Mutating a minibinder against a Rhodobacterales monooxygenase family protein

The target is an antibiotic biosynthesis monooxygenase family protein from Rhodobacterales, or possibly one domain of it: MTKAAEIVTFRLKPEATPDAFRAAMDTMQPFVDRHGGVISRTLSCDDTGLWTDHILWESLEAAQSLAAQFMEAPETQAARDLIDGPTVEMRHAMVHMQKG

The starting binder has 94 residues: SLREELKEGLKEAVEKASKVDAEKLSADEAEAALFVLMVFAKQYANASGDKEVKKIADDAQRFLFEGEYKGLSAEELQKKFKETLEALKKYLAQ

Folding the sequences together gives this model.
Amino acid sequence: MTKAAEIVTFRLKPEATPDAFRAAMDTMQPFVDRHGGVISRTLSCDDTGLWTDHILWESLEAAQSLAAQFMEAPETQAARDLIDGPTVEMRHAMVHMQKG
Amino acid sequence: SLREELKEGLKEAVEKASKVDAEKLSADEAEAALFVLMVFAKQYANASGDKEVKKIADDAQRFLFEGEYKGLSAEELQKKFKETLEALKKYLAQ
Repeated sequence: MTKAAEIVTFRLKPEATPDAFRAAMDTMQPFVDRHGGVISRTLSCDDTGLWTDHILWESLEAAQSLAAQFMEAPETQAARDLIDGPTVEMRHAMVHMQKG
Repeated sequence: SLREELKEGLKEAVEKASKVDAEKLSADEAEAALFVLMVFAKQYANASGDKEVKKIADDAQRFLFEGEYKGLSAEELQKKFKETLEALKKYLAQ
């Protein structure tokens, strides 16, 4: 199976702070760990407030499997409450090179 | 190919969704079912550039997240799930 990149961009709701969102993402981690398939994950935010969650997956199937379970996993609720849902965009790509 | 794998994922999501009795879903269950269809449609739309499936995905996304702010009923969520499922089934049959 070929490794896949998943790139998700979004903004937070006005009442959310970066600290609260980072804590919510930490709360999600047990679900992500239990599901498995993540090679690496980088969360970043630019000066305009656009967040990027860049995930490298062992396979596209693993990414799709997590997506199918995301809404029902209670560990994702805190993050879902803080994200401005209409702003979410996502892209997938096959990994051609990974260094570092 | 990525495009082929994502289309197959969408087909499988639609097949699983077709086995669901929408009228028996709670509001939370209908929301989750619609979210799955939206995500798989969006993933394929982004990989393929297909404007028809993109419209279906974007409509479902707006519905879900506007509903978060509005408190959608089980009936509204069930209806949107069925509409989205039928649109995707039609798209995939062509």

The site combines a target helix, including Leu60, Gln64, Ala68, Phe70 and Met71, with the target's Gly85 and Pro86 and a strand from Glu89 to Met94. Binder helix 1 rests on target Leu60, helix 2 spans the target helix and strand, and helix 3 meets target Gly85 and Pro86.

Nothing here is measured in a lab; both the structures and the effects on binding are a model's predictions. Each design is made from, and compared with, the best so far, called the incumbent.

The first design carries L6N, replacing a helix 1 leucine that touches target Leu60. Predicted affinity decreases. The asparagine hydrogen bonds to target Gln64, but that probably does not repay the loss of nonpolar packing.

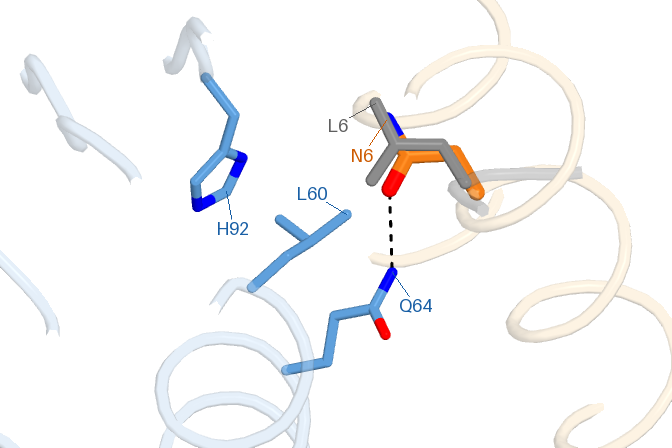
L6N, with the old side chain in gray, the new one in orange, and target Leu60, Gln64 and His92 in blue. Here and below, any dashes link polar atoms that lie close in one sampled model; some don't hold up in repeat predictions, and the text doesn't count them.

Q43M changes a helix 2 glutamine lying against target Met90 and His92. The design ranks better and becomes the incumbent. Methionine keeps those partners and adds target Gln64, while binder Val39 gains target Ala67 and binder Glu31 loses target Met71. A flexible, nonpolar chain seems to fit well between the target's helix and strand.

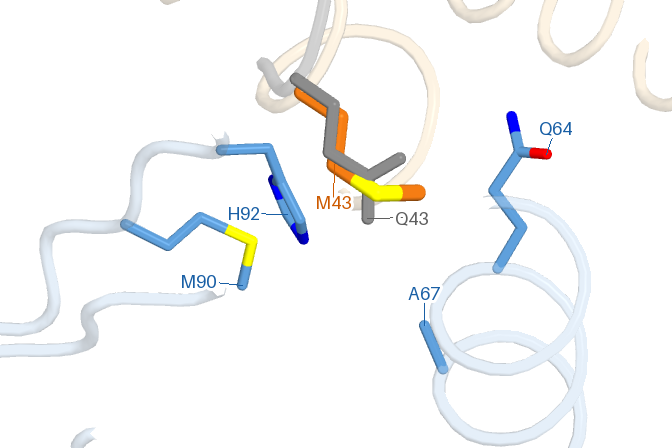
Q43M among target Gln64, Ala67, Met90 and His92.

Next, E5R is paired with L72K. Binder Glu5, in helix 1, leans on target Leu60, while the loop residue Leu72 has no lasting contact. Predicted affinity increases, and both mutations are carried forward. Arg5 still touches Leu60 and forms a salt bridge with target Glu61, whereas Lys72 finds no steady partner. The bridge is the likelier cause, though neither mutation is tested alone.

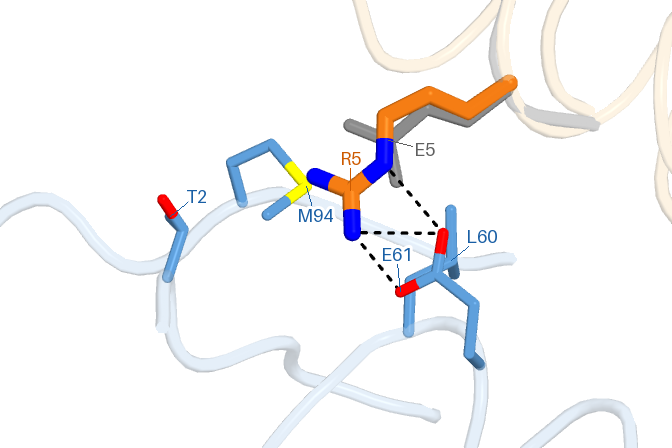
E5R beside target Leu60, Glu61 and Met94.

K70Y replaces a loop lysine that only grazes target Gln77 and Asp81. The ranking is about the same, so the incumbent stays. Tyrosine makes no steady contact, suggesting that this position contributes little.

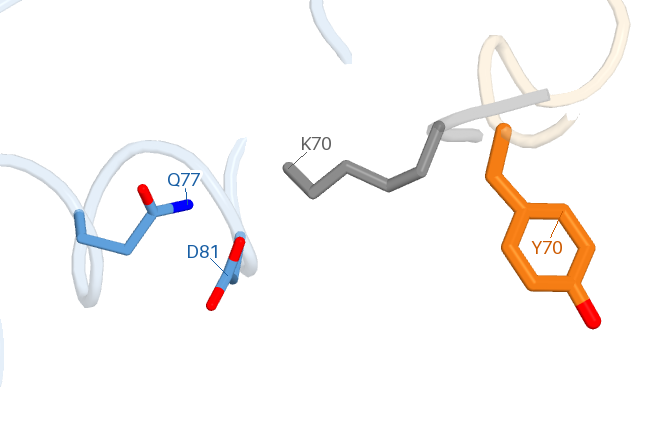
K70Y with target Gln77 and Asp81.

Y69F removes the hydroxyl from the neighboring tyrosine, which brushes target Lys13. Predicted affinity is essentially unchanged, and the mutation is not kept. Phenylalanine has no stable contact, and apparently there was little to lose.

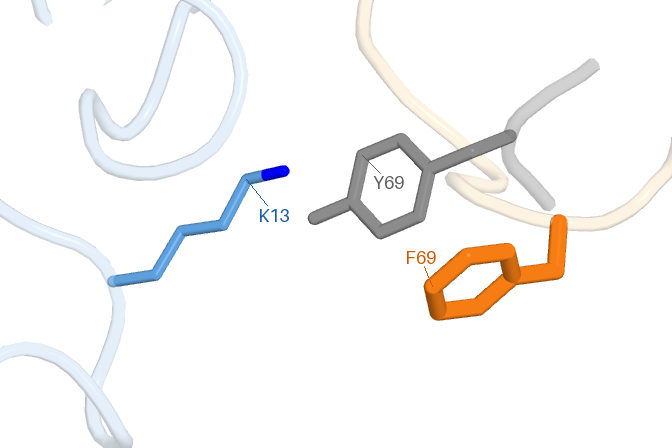
Y69F with target Lys13.

Another design combines A32I, at a helix 2 alanine touching target Glu72, with Y69E, at the tyrosine near target Lys13. The pair is predicted to strengthen binding and joins the incumbent. Ile32 reaches target Met71 as well as Glu72, binder Glu31 regains Met71, and Glu69 forms a salt bridge with Lys13. Added nonpolar bulk and complementary charge could both help, but their shares cannot be separated.

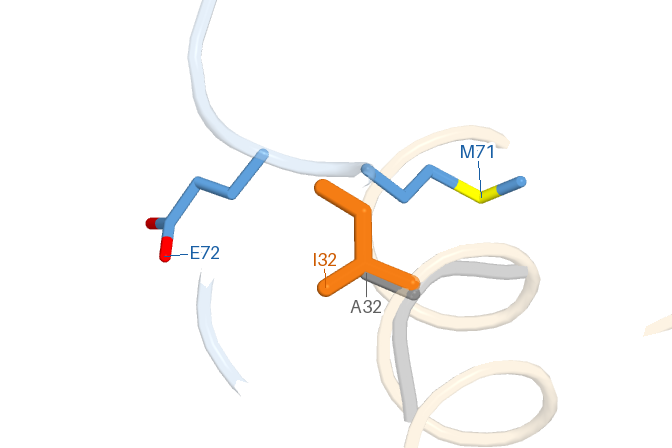
A32I beside target Met71 and Glu72.

V36M and M43H both alter helix 2, where Val36 touches target Ala68 and Met43 lies against target Gln64, Met90 and His92. This design ranks far worse. Met36 keeps Ala68, but His43 loses Gln64. Binder Ile32 and Val39 part from target Met71 and Ala67, respectively, although binder Lys54 gains a salt bridge to target Glu89. A rigid, polar ring may fit poorly where methionine could bend, but either mutation could contribute.

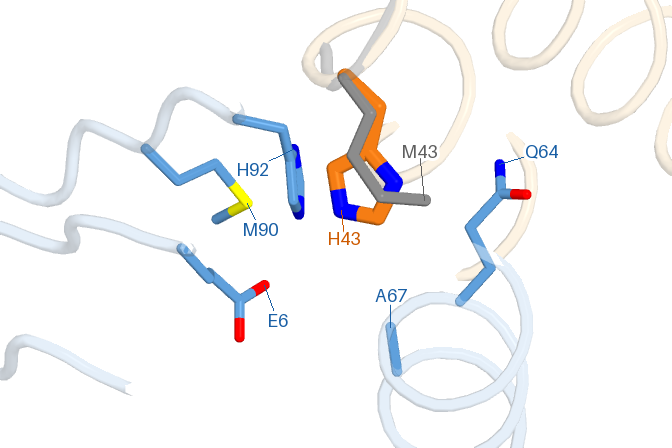
M43H among target Gln64, Ala67, Met90 and His92.

M43N changes only that methionine, which links target Gln64 to the strand. Predicted affinity decreases sharply. Asparagine retains just target His92, and binder Val39 loses target Ala67. Since glutamine also ranks below methionine here, the position seems to need both reach and nonpolar character.

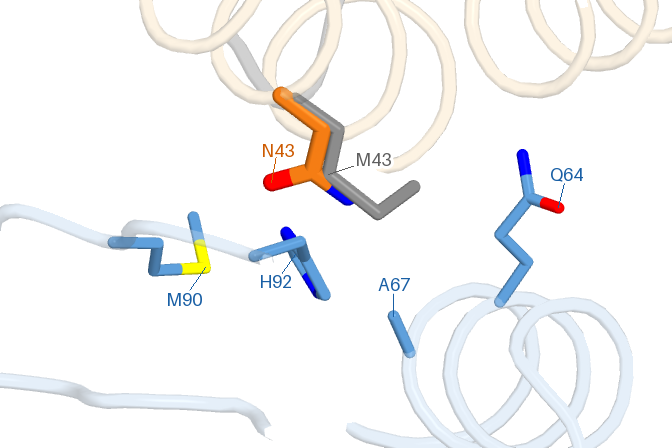
M43N with target Gln64, Ala67, Met90 and His92.

V36M now appears with E66K; the valine touches target Ala68, and the loop glutamate rests on target Pro86. Together they are predicted to weaken binding. Met36 holds Ala68, Lys66 only skims Pro86, and binder Glu31 and Ile32 lose target Met71, while binder Lys54 again pairs with target Glu89. Both designs containing Met36 separate Ile32 from Met71, hinting that its bulk disturbs nearby packing, though it is never isolated.

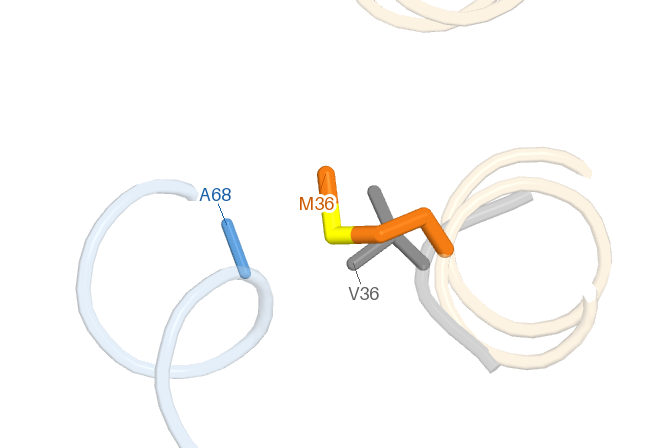
V36M beside target Ala68.

F35I replaces a helix 2 aromatic ring that sits against target Phe70 and Met71. The result is a large decrease in predicted affinity. Isoleucine touches only Met71, and binder Glu31, Val36 and Val39 lose contacts along the target helix. The ring probably seats this whole stretch in a way that a shorter, branched chain cannot.

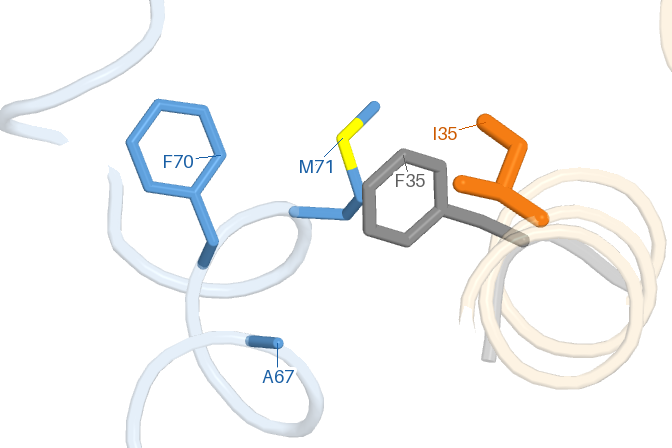
F35I with target Ala67, Phe70 and Met71.

F40I comes with K70I. In the incumbent, Phe40 of helix 2 covers target Gln64 and Ala68, and Lys70 has no steady partner. The design ranks worse. Ile40 keeps Gln64 but loses Ala68, Ile70 remains unengaged, and binder Lys54 forms a salt bridge with target Glu89. Reduced coverage of the target helix is the more plausible cause, though the pairing leaves that open.

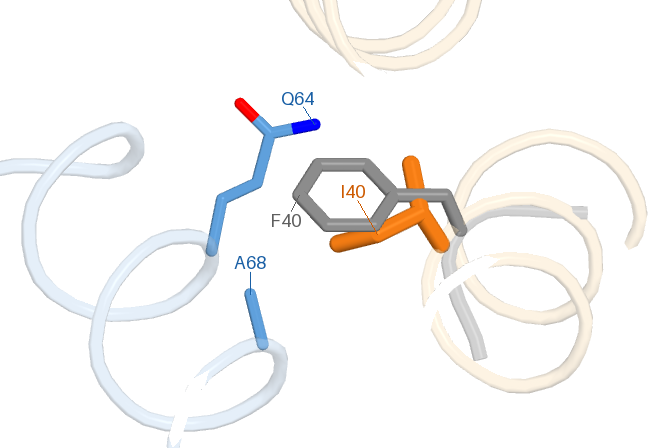
F40I beside target Gln64 and Ala68.

F65V and E66Y change adjacent binder residues: Phe65 in helix 3 contacts target Met71, Gly85 and Pro86, and Glu66 also touches Pro86. They are predicted to weaken binding greatly. Val65 reaches only Pro86, and Tyr66 has no stable contact. Binder Lys42 loses target Glu89 and Met90, and binder Gln61 loses Pro86, so the disturbance appears to spread across the interface.

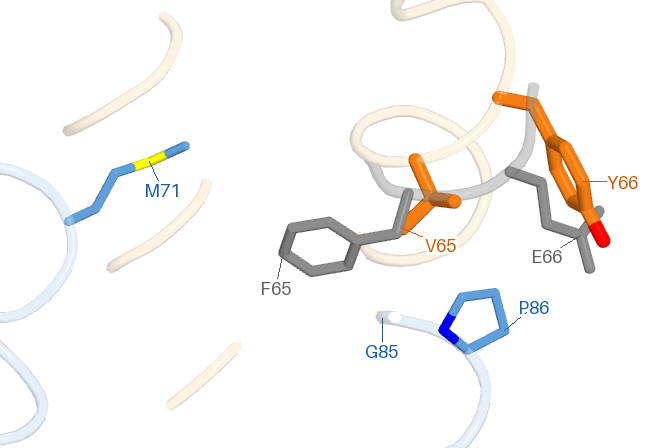
F65V and E66Y with target Met71, Gly85 and Pro86.

F35K with F65I replaces the binder rings that share target Met71, one also touching target Phe70 and the other target Gly85 and Pro86. Predicted affinity decreases steeply. Lys35 keeps Met71 but lies near the positively charged target Arg80, and Ile65 retains only Pro86. Binder Val39 gains Met71, while binder Glu31, Ile32 and Val36 lose contacts on the target helix. Lost packing and charge repulsion may both matter.

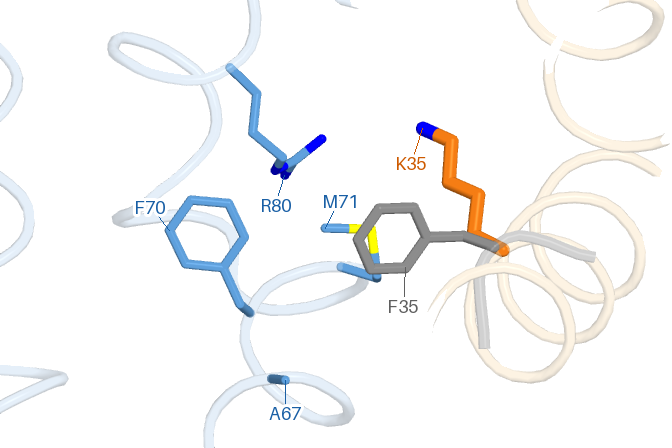
F35K among target Ala67, Phe70, Met71 and Arg80.

F35K is then made alone, at the ring lying on target Phe70 and Met71. It too ranks far worse, so this mutation suffices for a large predicted loss. Lysine again misses Phe70 and approaches target Arg80. Binder Glu31 and Ile32 lose Met71, and binder Val39 trades target Ala67 for Met71. A positive charge seems ill suited to a nonpolar patch bordered by arginine.

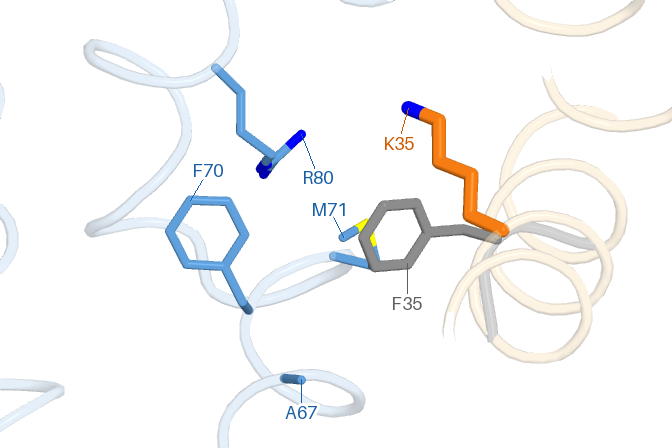
F35K with target Phe70, Met71 and Arg80.

F65Q puts an amide in place of the ring that meets target Met71, Gly85 and Pro86. This is predicted to weaken binding substantially. Glutamine keeps Gly85 and Pro86 but not Met71. Once more, binder Lys42 loses target Glu89 and Met90, and binder Gln61 loses Pro86. Spanning the gap from Pro86 to Met71 may be what makes phenylalanine valuable.

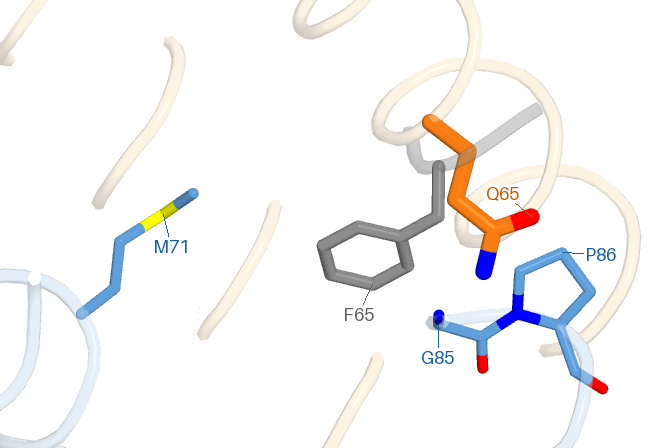
F65Q beside target Met71, Gly85 and Pro86.

N46D accompanies F65H. Binder Asn46, in helix 2, hydrogen bonds to the backbone of target Met90, while Phe65 spans target Met71, Gly85 and Pro86. The design ranks far below the incumbent. Asp46 preserves the bond and also presses against Met90, but His65 touches only Pro86. Binder Lys42 loses its salt bridge, binder Gln61 its hydrogen bond to the target Val88 backbone, and binder Glu66 its contact with Pro86. Histidine is the likelier culprit, given the other replacements at 65, although Asp46 is not cleared.

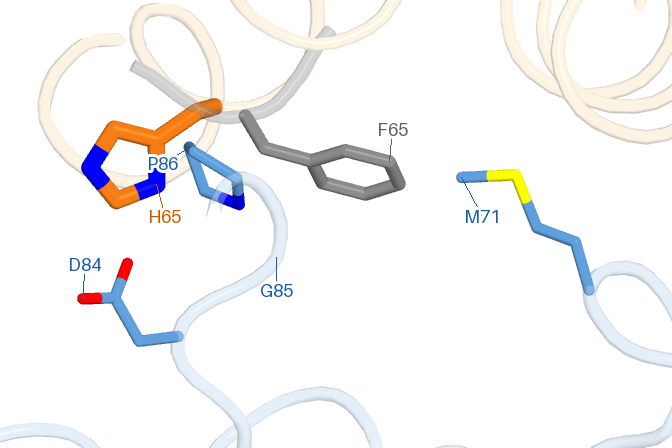
F65H among target Met71, Asp84, Gly85 and Pro86.

N46W puts a large ring in place of the asparagine bonded to the target Met90 backbone. Predicted affinity hardly moves, and the incumbent is retained. Tryptophan gives up that bond and lies against target Arg91, while binder Lys42 loses Met90. The new packing may roughly offset what is lost.

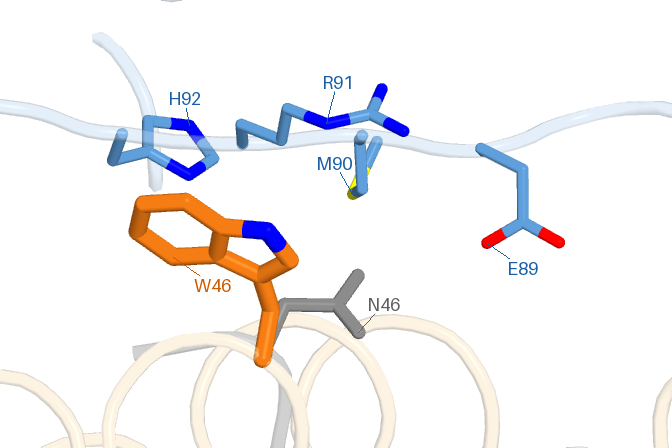
N46W with target Glu89, Met90, Arg91 and His92.

F35Y is combined with K42Y in helix 2. Phe35 touches target Phe70 and Met71, while Lys42 pairs with target Glu89 and rests on target Met90. Predicted affinity decreases greatly. Tyr35 keeps only Met71, and Tyr42 has no steady contact. Binder Val39 loses target Ala67, and binder Gln61 loses its hydrogen bonds to the backbone of target Gly85 and Val88. A hydroxyl in a nonpolar patch, the missing salt bridge, or both could be responsible.

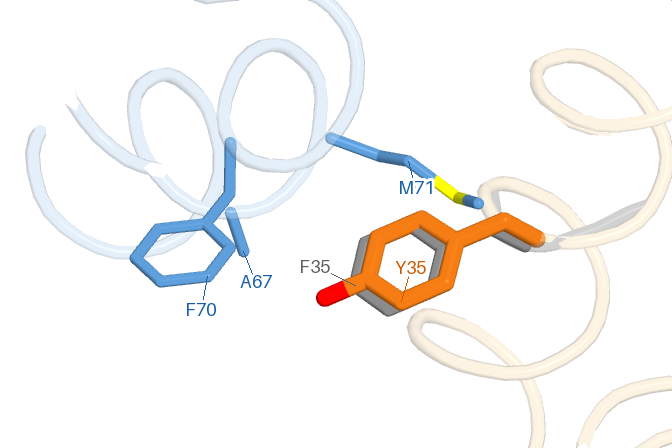
F35Y beside target Ala67, Phe70 and Met71.

The best design overall carries E5R, A32I, Q43M, Y69E and L72K. It ranks far better than the start, and its interface is predicted with confidence. Its sequence is: SLRERLKEGLKEAVEKASKVDAEKLSADEAEIALFVLMVFAKMYANASGDKEVKKIADDAQRFLFEGEEKGKSAEELQKKFKETLEALKKYLAQ

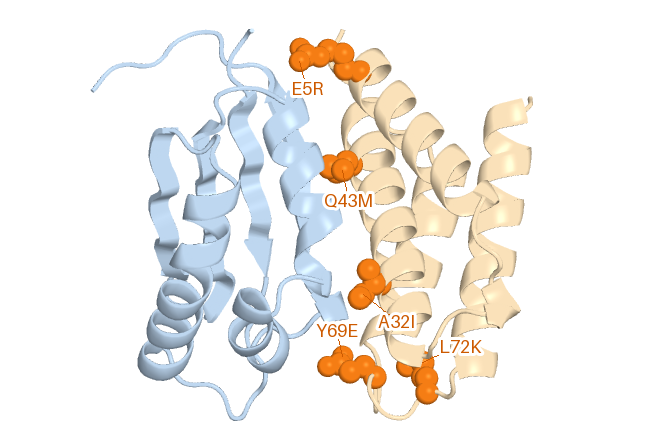
The final complex, with the target in pale blue, the binder in pale orange, and side chains that differ from the start as orange spheres.

The predictions favor a nonpolar core built on phenylalanine at binder positions 35 and 65, the first against target Phe70 and Met71, the second spanning target Met71, Gly85 and Pro86. At binder 43 they favor methionine, long and flexible enough to join target Gln64 to Met90 and His92. Binder Leu6 suits target Leu60. Binder Ile32, Val36 and Phe40 line the target helix, though their evidence comes from paired mutations.

Around this core, the favored design matches charges: binder Arg5 with target Glu61, binder Lys42 with target Glu89, and binder Glu69 with target Lys13, none tested in isolation. It also keeps the hydrogen bonds from binder Gln61 to the target backbone. Binder position 46 accepts asparagine or tryptophan, and position 70 lysine or tyrosine.

The predictions argue against smaller or more polar residues at binder 35, 43 and 65, against positive charge near target Arg80, and against trading the packing of binder Leu6 for a hydrogen bond. More tentatively, they disfavor extra bulk at binder 36 and reduced bulk at 40.